# Designing a minibinder against bacterial 4-carboxymuconolactone decarboxylase

This site on 4-carboxymuconolactone decarboxylase poses an awkward chemical problem: it is mostly helical and crowded with lysines, whose flexible side chains combine a greasy stem with a charged tip. A binder has to accommodate both, along with the hydrophobic residues between them. All structures here are predicted, and every effect is judged by computation, with nothing measured in a lab.

Target sequence: MDEAERKRRTKETAKMLFSSLKGGIGFELWKKFDADLAKELSMFYTGVLYSREVIPQKTRELCAVASLTVLERKNELKAHIHAAMNVGATRAEVAEVIFQQATYGGMPVTVEGLQALRDVLVERGEWEE

Starting binder: MDIDERMARVARSPEGRELLRRLIDADPESGIEQEKEDARDLLDAADAGELGQDKPPGFFYFLISFFADWDMDEEAREVAARIKELVER

Here is the predicted structure of the unmutated complex.
Amino acid sequence: MDEAERKRRTKETAKMLFSSLKGGIGFELWKKFDADLAKELSMFYTGVLYSREVIPQKTRELCAVASLTVLERKNELKAHIHAAMNVGATRAEVAEVIFQQATYGGMPVTVEGLQALRDVLVERGEWEE
Amino acid sequence: MDIDERMARVARSPEGRELLRRLIDADPESGIEQEKEDARDLLDAADAGELGQDKPPGFFYFLISFFADWDMDEEAREVAARIKELVER
């Protein structure tokens, strides 16, 4: 895959997954410290890894949600909940994936994951008290 | 005003619309085809009164901010910088 194709896939995949993020994709901060490295990393992670089609993007994003819930990386978890919903995951499907992590990370991890989902729903205008 | 509202304001403004058209008209072999397509979509949505219905306008601001220096020539980069300035006001 040549550089022009990697750039094109990076922009397309970022638009598909991350278009709803208020702060943009996560490499913006990295670009502030090293623009060349941020370019190379975004082309690899977004343009190559996240553009593969062996599994559907919804499946890929739900796997990310599962992993990030257990790792307790709340900002990254919120970004990937947005991405999962952008490619068709319902709030019920995201919640189900998070519930299942109670068996691996316990109750506090799961509660924080559900709080992240609620925060994403608030940001999307889909949360009602 | 959040970035989606700011980008939408710019896309409806006369100055912002002219800058978007200039970006669309930049050399087609400059490697910014996706930026041009998204700028065109933004203008079309503004004309139809449909800004924000299909995708958040703020992604265009991010697209030109993060990717702008990958493929843009000096003229396109200057146009993108002016768009960014309008959005950031």

Each round mutates the reference, meaning the best binder so far.

## Round 1

Lysine 55 goes to tyrosine and phenylalanine 66 to tyrosine. Loop residue Lys55 lies against target Lys15, like charges close together. Phe66, in helix 4, touches target Phe27, Glu28, Lys31 and Ser42.

The pair ranks better and becomes the reference. Tyr55 keeps the Lys15 contact without the charge, while Tyr66 adds hydrogen bonds to target Ser42 and the Ala38 backbone. Either change could be responsible.

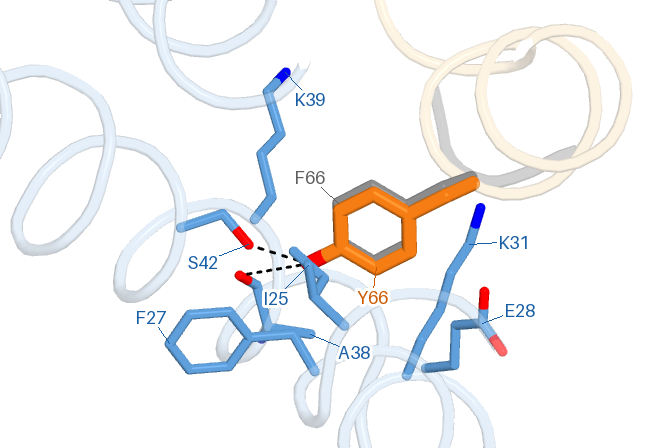
Phenylalanine 66 to tyrosine near target Phe27, Ala38 and Ser42, with the old side chain gray, the new one orange and target residues blue. In every panel, a dashed line is a polar contact in that particular model; some don't hold up in repeat predictions, and the text doesn't count them.

## Round 2

Serine 65, in helix 4, changes to tyrosine. Its backbone hydrogen-bonds to target Lys31.

This is computed to be strongly unfavorable, and the model cannot place the binder reliably. A large ring may not fit here.

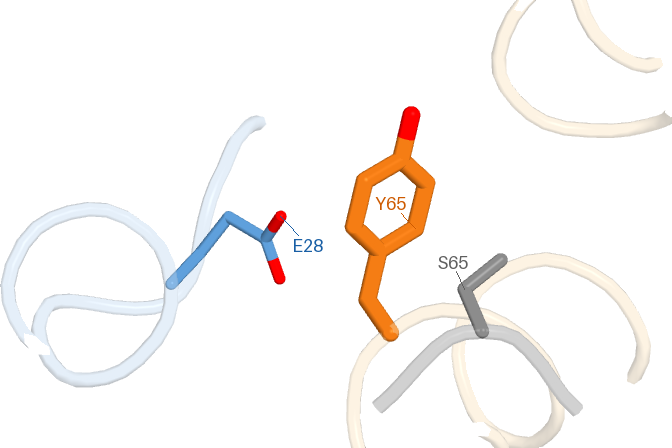
Serine 65 to tyrosine beside target Glu28.

## Round 3

Tryptophan 70 becomes tyrosine. This loop residue touches target Lys7, Thr10, Lys39, Ser42 and Met43, and makes a backbone hydrogen bond to Lys7.

The variant ranks far worse, with no dependable placement. Probably a single ring cannot cover the surface the indole spans.

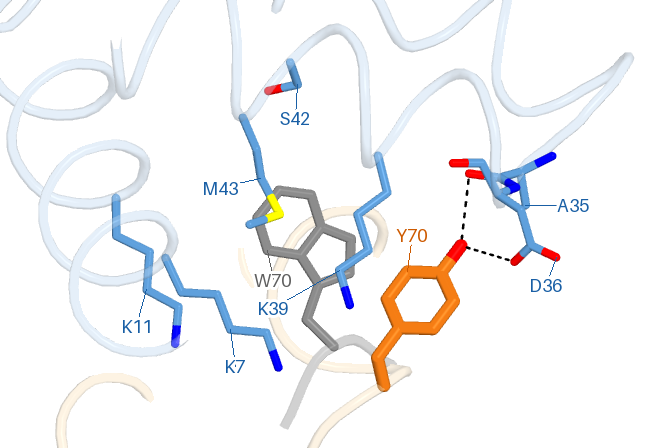
Tryptophan 70 to tyrosine among target Lys7, Lys39 and Met43.

## Round 4

Aspartate 38 goes to glutamate and serine 65 to threonine. Asp38, in helix 3, forms a salt bridge with target Lys15; Ser65 has its backbone bond to target Lys31.

Conservative as they look, together they rank much worse and leave the binding mode uncertain. Either extra length or branching might disturb the fit.

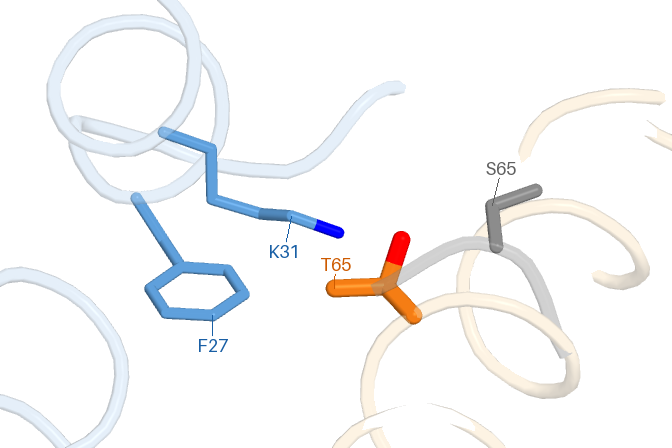
Serine 65 to threonine near target Phe27 and Lys31.

## Round 5

Aspartate 38 changes to asparagine and tryptophan 70 to glutamate. The former pairs with target Lys15, and the latter spans the patch from target Lys7 to Met43.

The combination is computed to be unfavorable. Asn38 only grazes Lys15, and Glu70 only brushes Lys7. Losing the salt bridge, the broad aromatic contact or both would explain it.

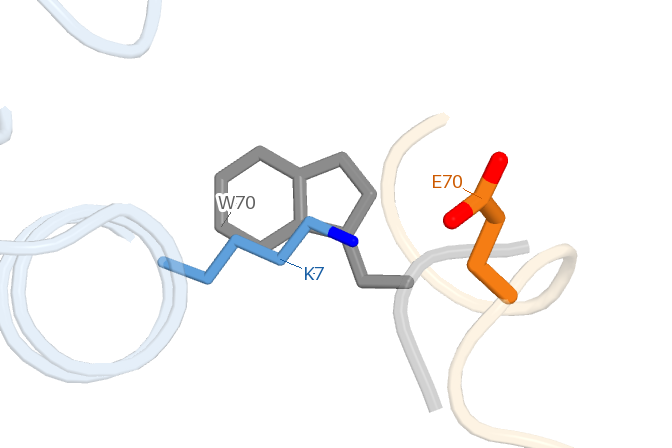
Tryptophan 70 to glutamate near target Lys7, with the old binder overlaid on the new pose.

## Round 6

Aspartate 38 goes to glutamate and aspartate 69 to asparagine. They form salt bridges with target Lys15 and Lys31, respectively.

This ranks far worse, and no trustworthy complex emerges. Lengthening one acid and neutralizing the other could each disrupt a charge pair.

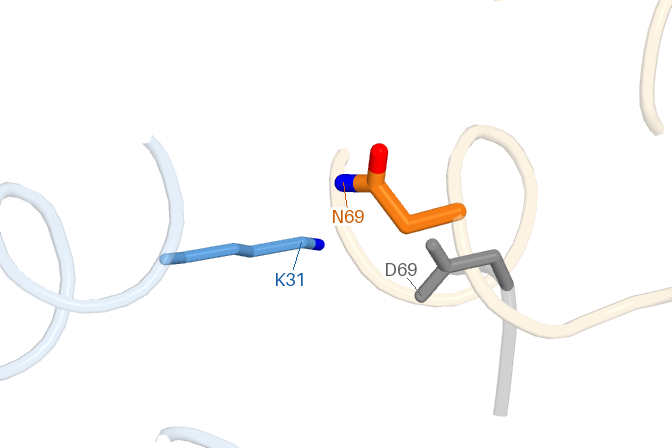
Aspartate 69 to asparagine near target Lys31, overlaid on the reference pose.

## Round 7

Tyrosine 55, which rests against target Lys15, becomes serine.

The change is computed to be strongly favorable and is carried forward. Ser55 makes no lasting target contact, but binder Gln34 gains a hydrogen bond to the target's Glu12 backbone. A small, neutral residue may let the surrounding interface settle better than lysine or tyrosine does.

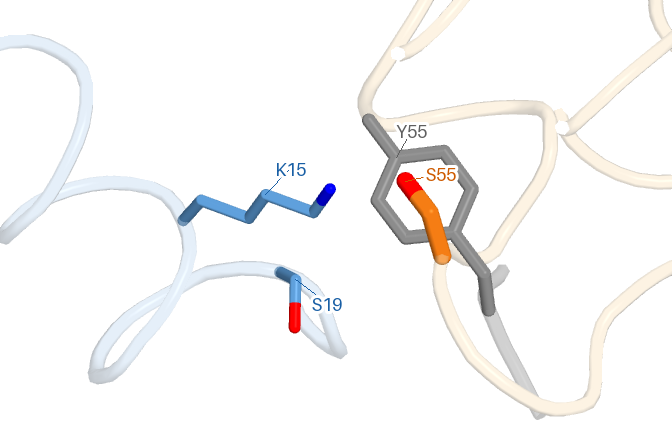
Tyrosine 55 to serine near target Lys15 and Ser19.

## Round 8

Tyrosine 66 changes to valine. The tyrosine touches target Phe27, Glu28, Lys31 and Ser42, and hydrogen-bonds with Lys31, Ala38 and Ser42.

Valine ranks much worse. It retains contact only with Glu28, presumably being too short to reach where an aromatic ring does.

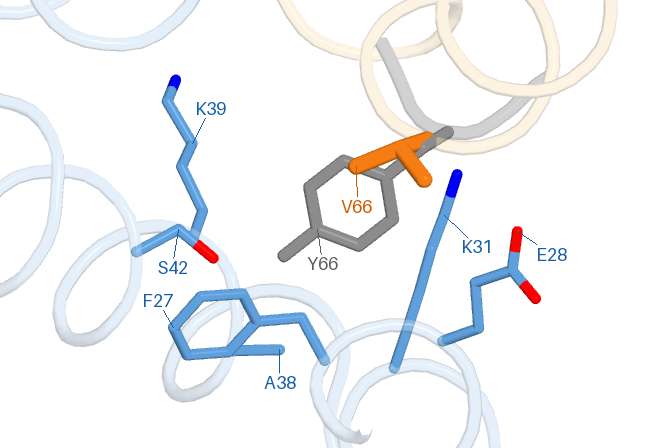
Tyrosine 66 to valine among target Phe27, Glu28 and Ser42.

## Round 9

Aspartate 27 goes to glycine, alanine 48 to serine and aspartate 54 to glutamate. Ala48 is in helix 3 and the others are in loops; none consistently touches the target.

The trio ranks better and becomes the reference. The new residues also stay off the target. Elsewhere, binder Phe62 gains target Phe27, while binder Trp70 loses target Ser42 and binder Asp71 loses its salt bridge to target Lys11. These contacts do not clearly explain the gain.

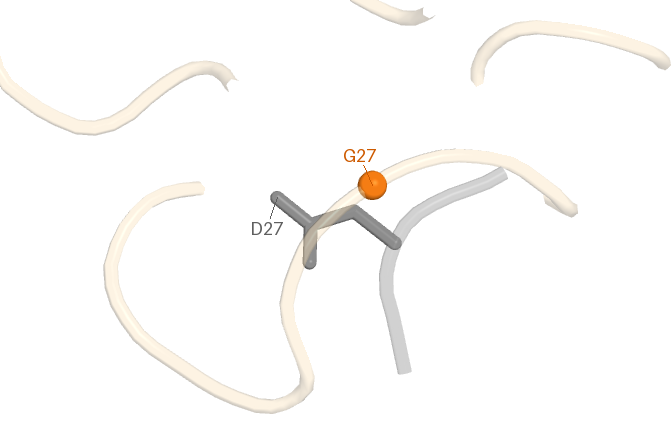
Aspartate 27 to glycine, with no target residue close enough to draw.

## Round 10

Aspartate 2 changes to leucine, tyrosine 66 to tryptophan and tryptophan 70 to phenylalanine. Asp2 pairs with target Lys22, while the aromatics cover the patches around target Phe27 and Met43.

The set is computed to be very unfavorable, with no convincing docking. The lost charge or either resized ring could be the cause.

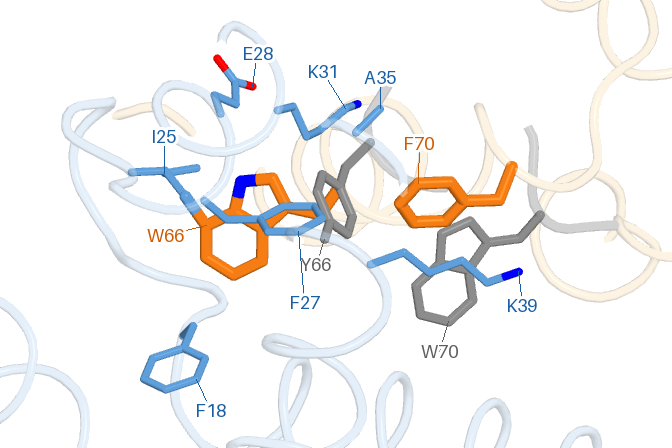
Tyrosine 66 to tryptophan and tryptophan 70 to phenylalanine near target Phe27, Lys31 and Lys39.

## Round 11

Glutamate 35 goes to lysine and aspartate 71 to proline. Glu35, in helix 3, forms a salt bridge with target Lys11, as loop residue Asp71 does with target Lys7.

The result ranks far worse, and its placement is unreliable. Both acids are gone, and repulsion from Lys35 or loop strain from proline may add to the cost.

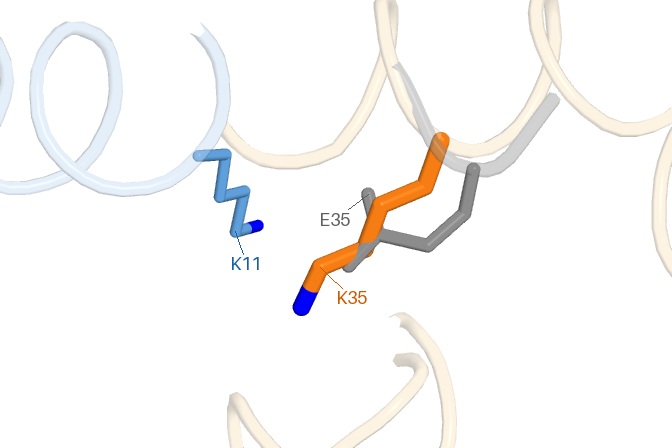
Glutamate 35 to lysine near target Lys11, overlaid on the reference pose.

## Round 12

Aspartate 69, the loop partner of target Lys31, becomes glutamate.

Although the charge is unchanged, this ranks much worse and gives no credible complex. The position seems to need aspartate's particular geometry as well.

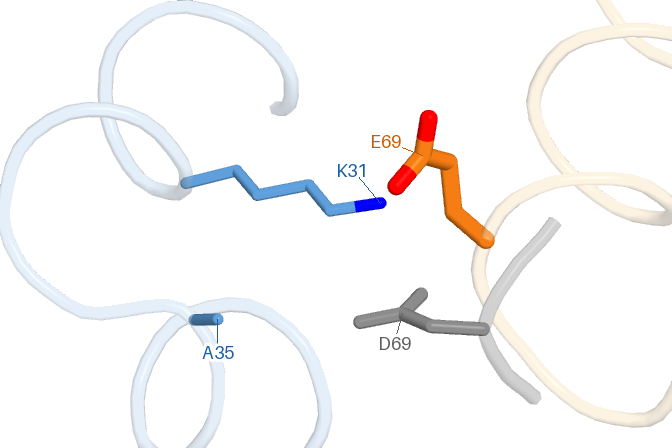
Aspartate 69 to glutamate near target Lys31 and Ala35, overlaid on the reference pose.

## Round 13

Glutamine 34 changes to tryptophan, proline 56 to asparagine and tyrosine 66 to phenylalanine. Gln34 hydrogen-bonds to the target backbone at Lys11 and Glu12, Pro56 touches target Ser19, and Tyr66 hydrogen-bonds to target Ala38 and Ser42.

Together they are computed to be strongly unfavorable. Trp34 lies against target Lys15 instead, Asn56 bonds to the target backbone from Ser19 to Leu21, and Phe66 keeps similar packing without the hydroxyl. The lost hydrogen bonds may outweigh the new ones, though no mutation is isolated.

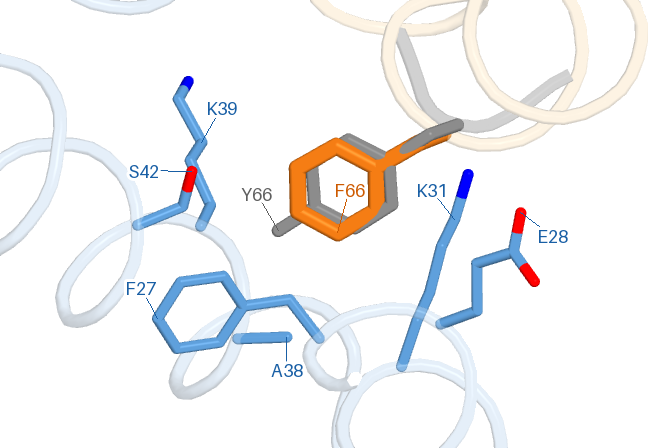
Tyrosine 66 to phenylalanine near target Phe27, Ala38 and Ser42.

## Round 14

Phenylalanine 60, in helix 4 and without a persistent target contact, goes to histidine.

It ranks far worse. His60 skims target Leu21 and the binder repositions, its Glu35 and Asp38 losing their packing against target Lys11 and Lys15. Phe60 may support the binder's own fold, a job less suited to a polar ring.

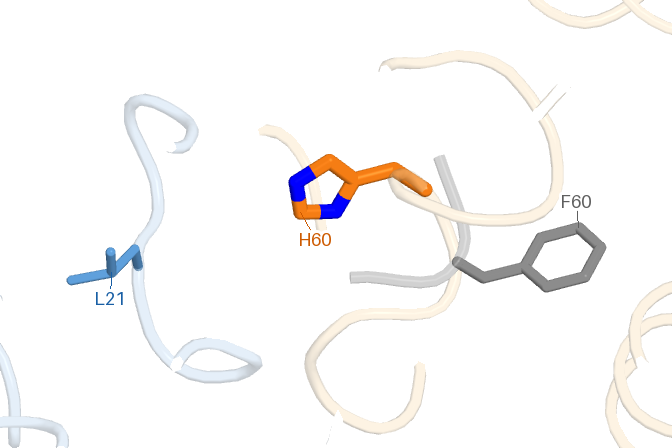
Phenylalanine 60 to histidine beside target Leu21.

## Round 15

Aspartate 41, in helix 3, changes to glutamate, and phenylalanine 60 to histidine. Neither original residue regularly contacts the target.

This too ranks much worse. Glu41 stays clear, His60 lightly touches target Leu21 and Lys22, and the binder again moves. Given round 14, histidine alone probably suffices to explain it.

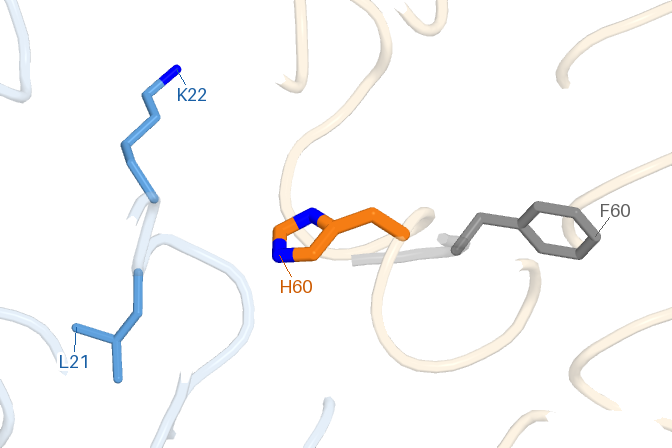
Phenylalanine 60 to histidine near target Leu21 and Lys22.

## Round 16

Phenylalanine 62 goes to lysine and tryptophan 70 to aspartate. Phe62, in helix 4, covers target Ile25, Phe27 and Glu28; Trp70 covers target Lys7, Thr10, Lys39 and Met43.

The pair is computed to be highly unfavorable, leaving the binder's position unresolved. Charged side chains likely substitute poorly for this aromatic packing.

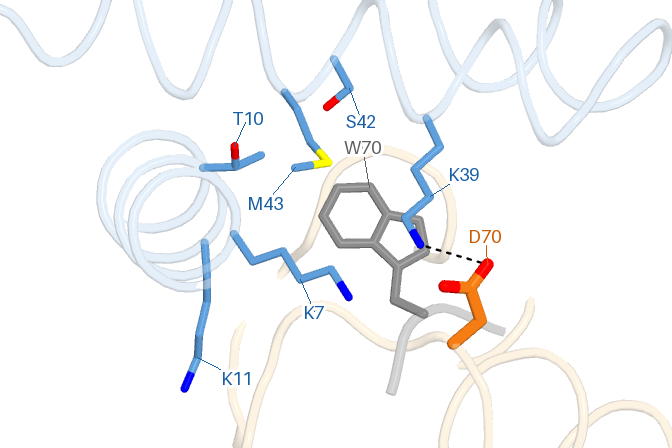
Tryptophan 70 to aspartate among target Lys7, Lys39 and Met43.

## What this target wants

The best design comes from round 9 and carries Gly27, Ser48, Glu54, Ser55 and Tyr66. It ranks far better than the start, with a confidently predicted interface.

Final binder: MDIDERMARVARSPEGRELLRRLIDAGPESGIEQEKEDARDLLDAADSGELGQESPPGFFYFLISYFADWDMDEEAREVAARIKELVER

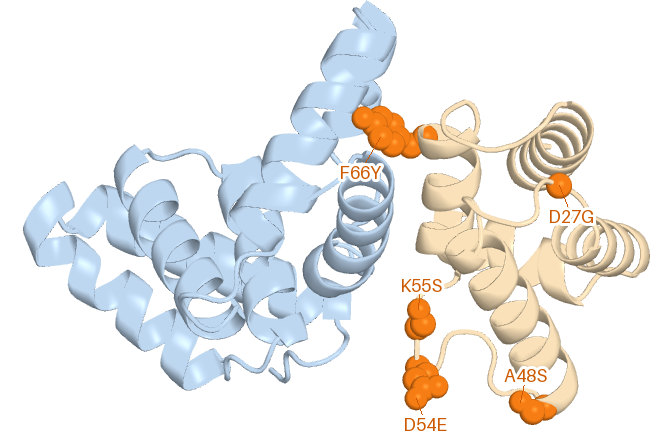
The final complex, with the target pale blue, the binder pale orange and side chains that differ from the start as orange spheres.

The predictions favor an aromatic center surrounded by well-placed acids. Binder Tyr66 supplies a ring and hydroxyl near target Phe27 and Ser42, and binder Trp70 reaches from target Lys7 to Met43. Binder Phe59, Phe62, Leu63 and Phe67 complete the hydrophobic face, though none is tested alone.

Around them, binder Asp2 and Asp4 pair with target Lys22, and binder Glu35, Asp38, Asp69 and Asp71 with target Lys11, Lys15, Lys31 and Lys7, respectively. Binder Gln34 adds hydrogen bonds to the target backbone. The evidence for keeping an exact acid is clearest at position 69.

The predictions also favor serine at binder positions 55 and 65. They argue against shrinking the aromatics at 66 and 70, adding bulk at 55 or 65, lengthening Asp69, or putting histidine in place of Phe60, even though that residue lies off the interface.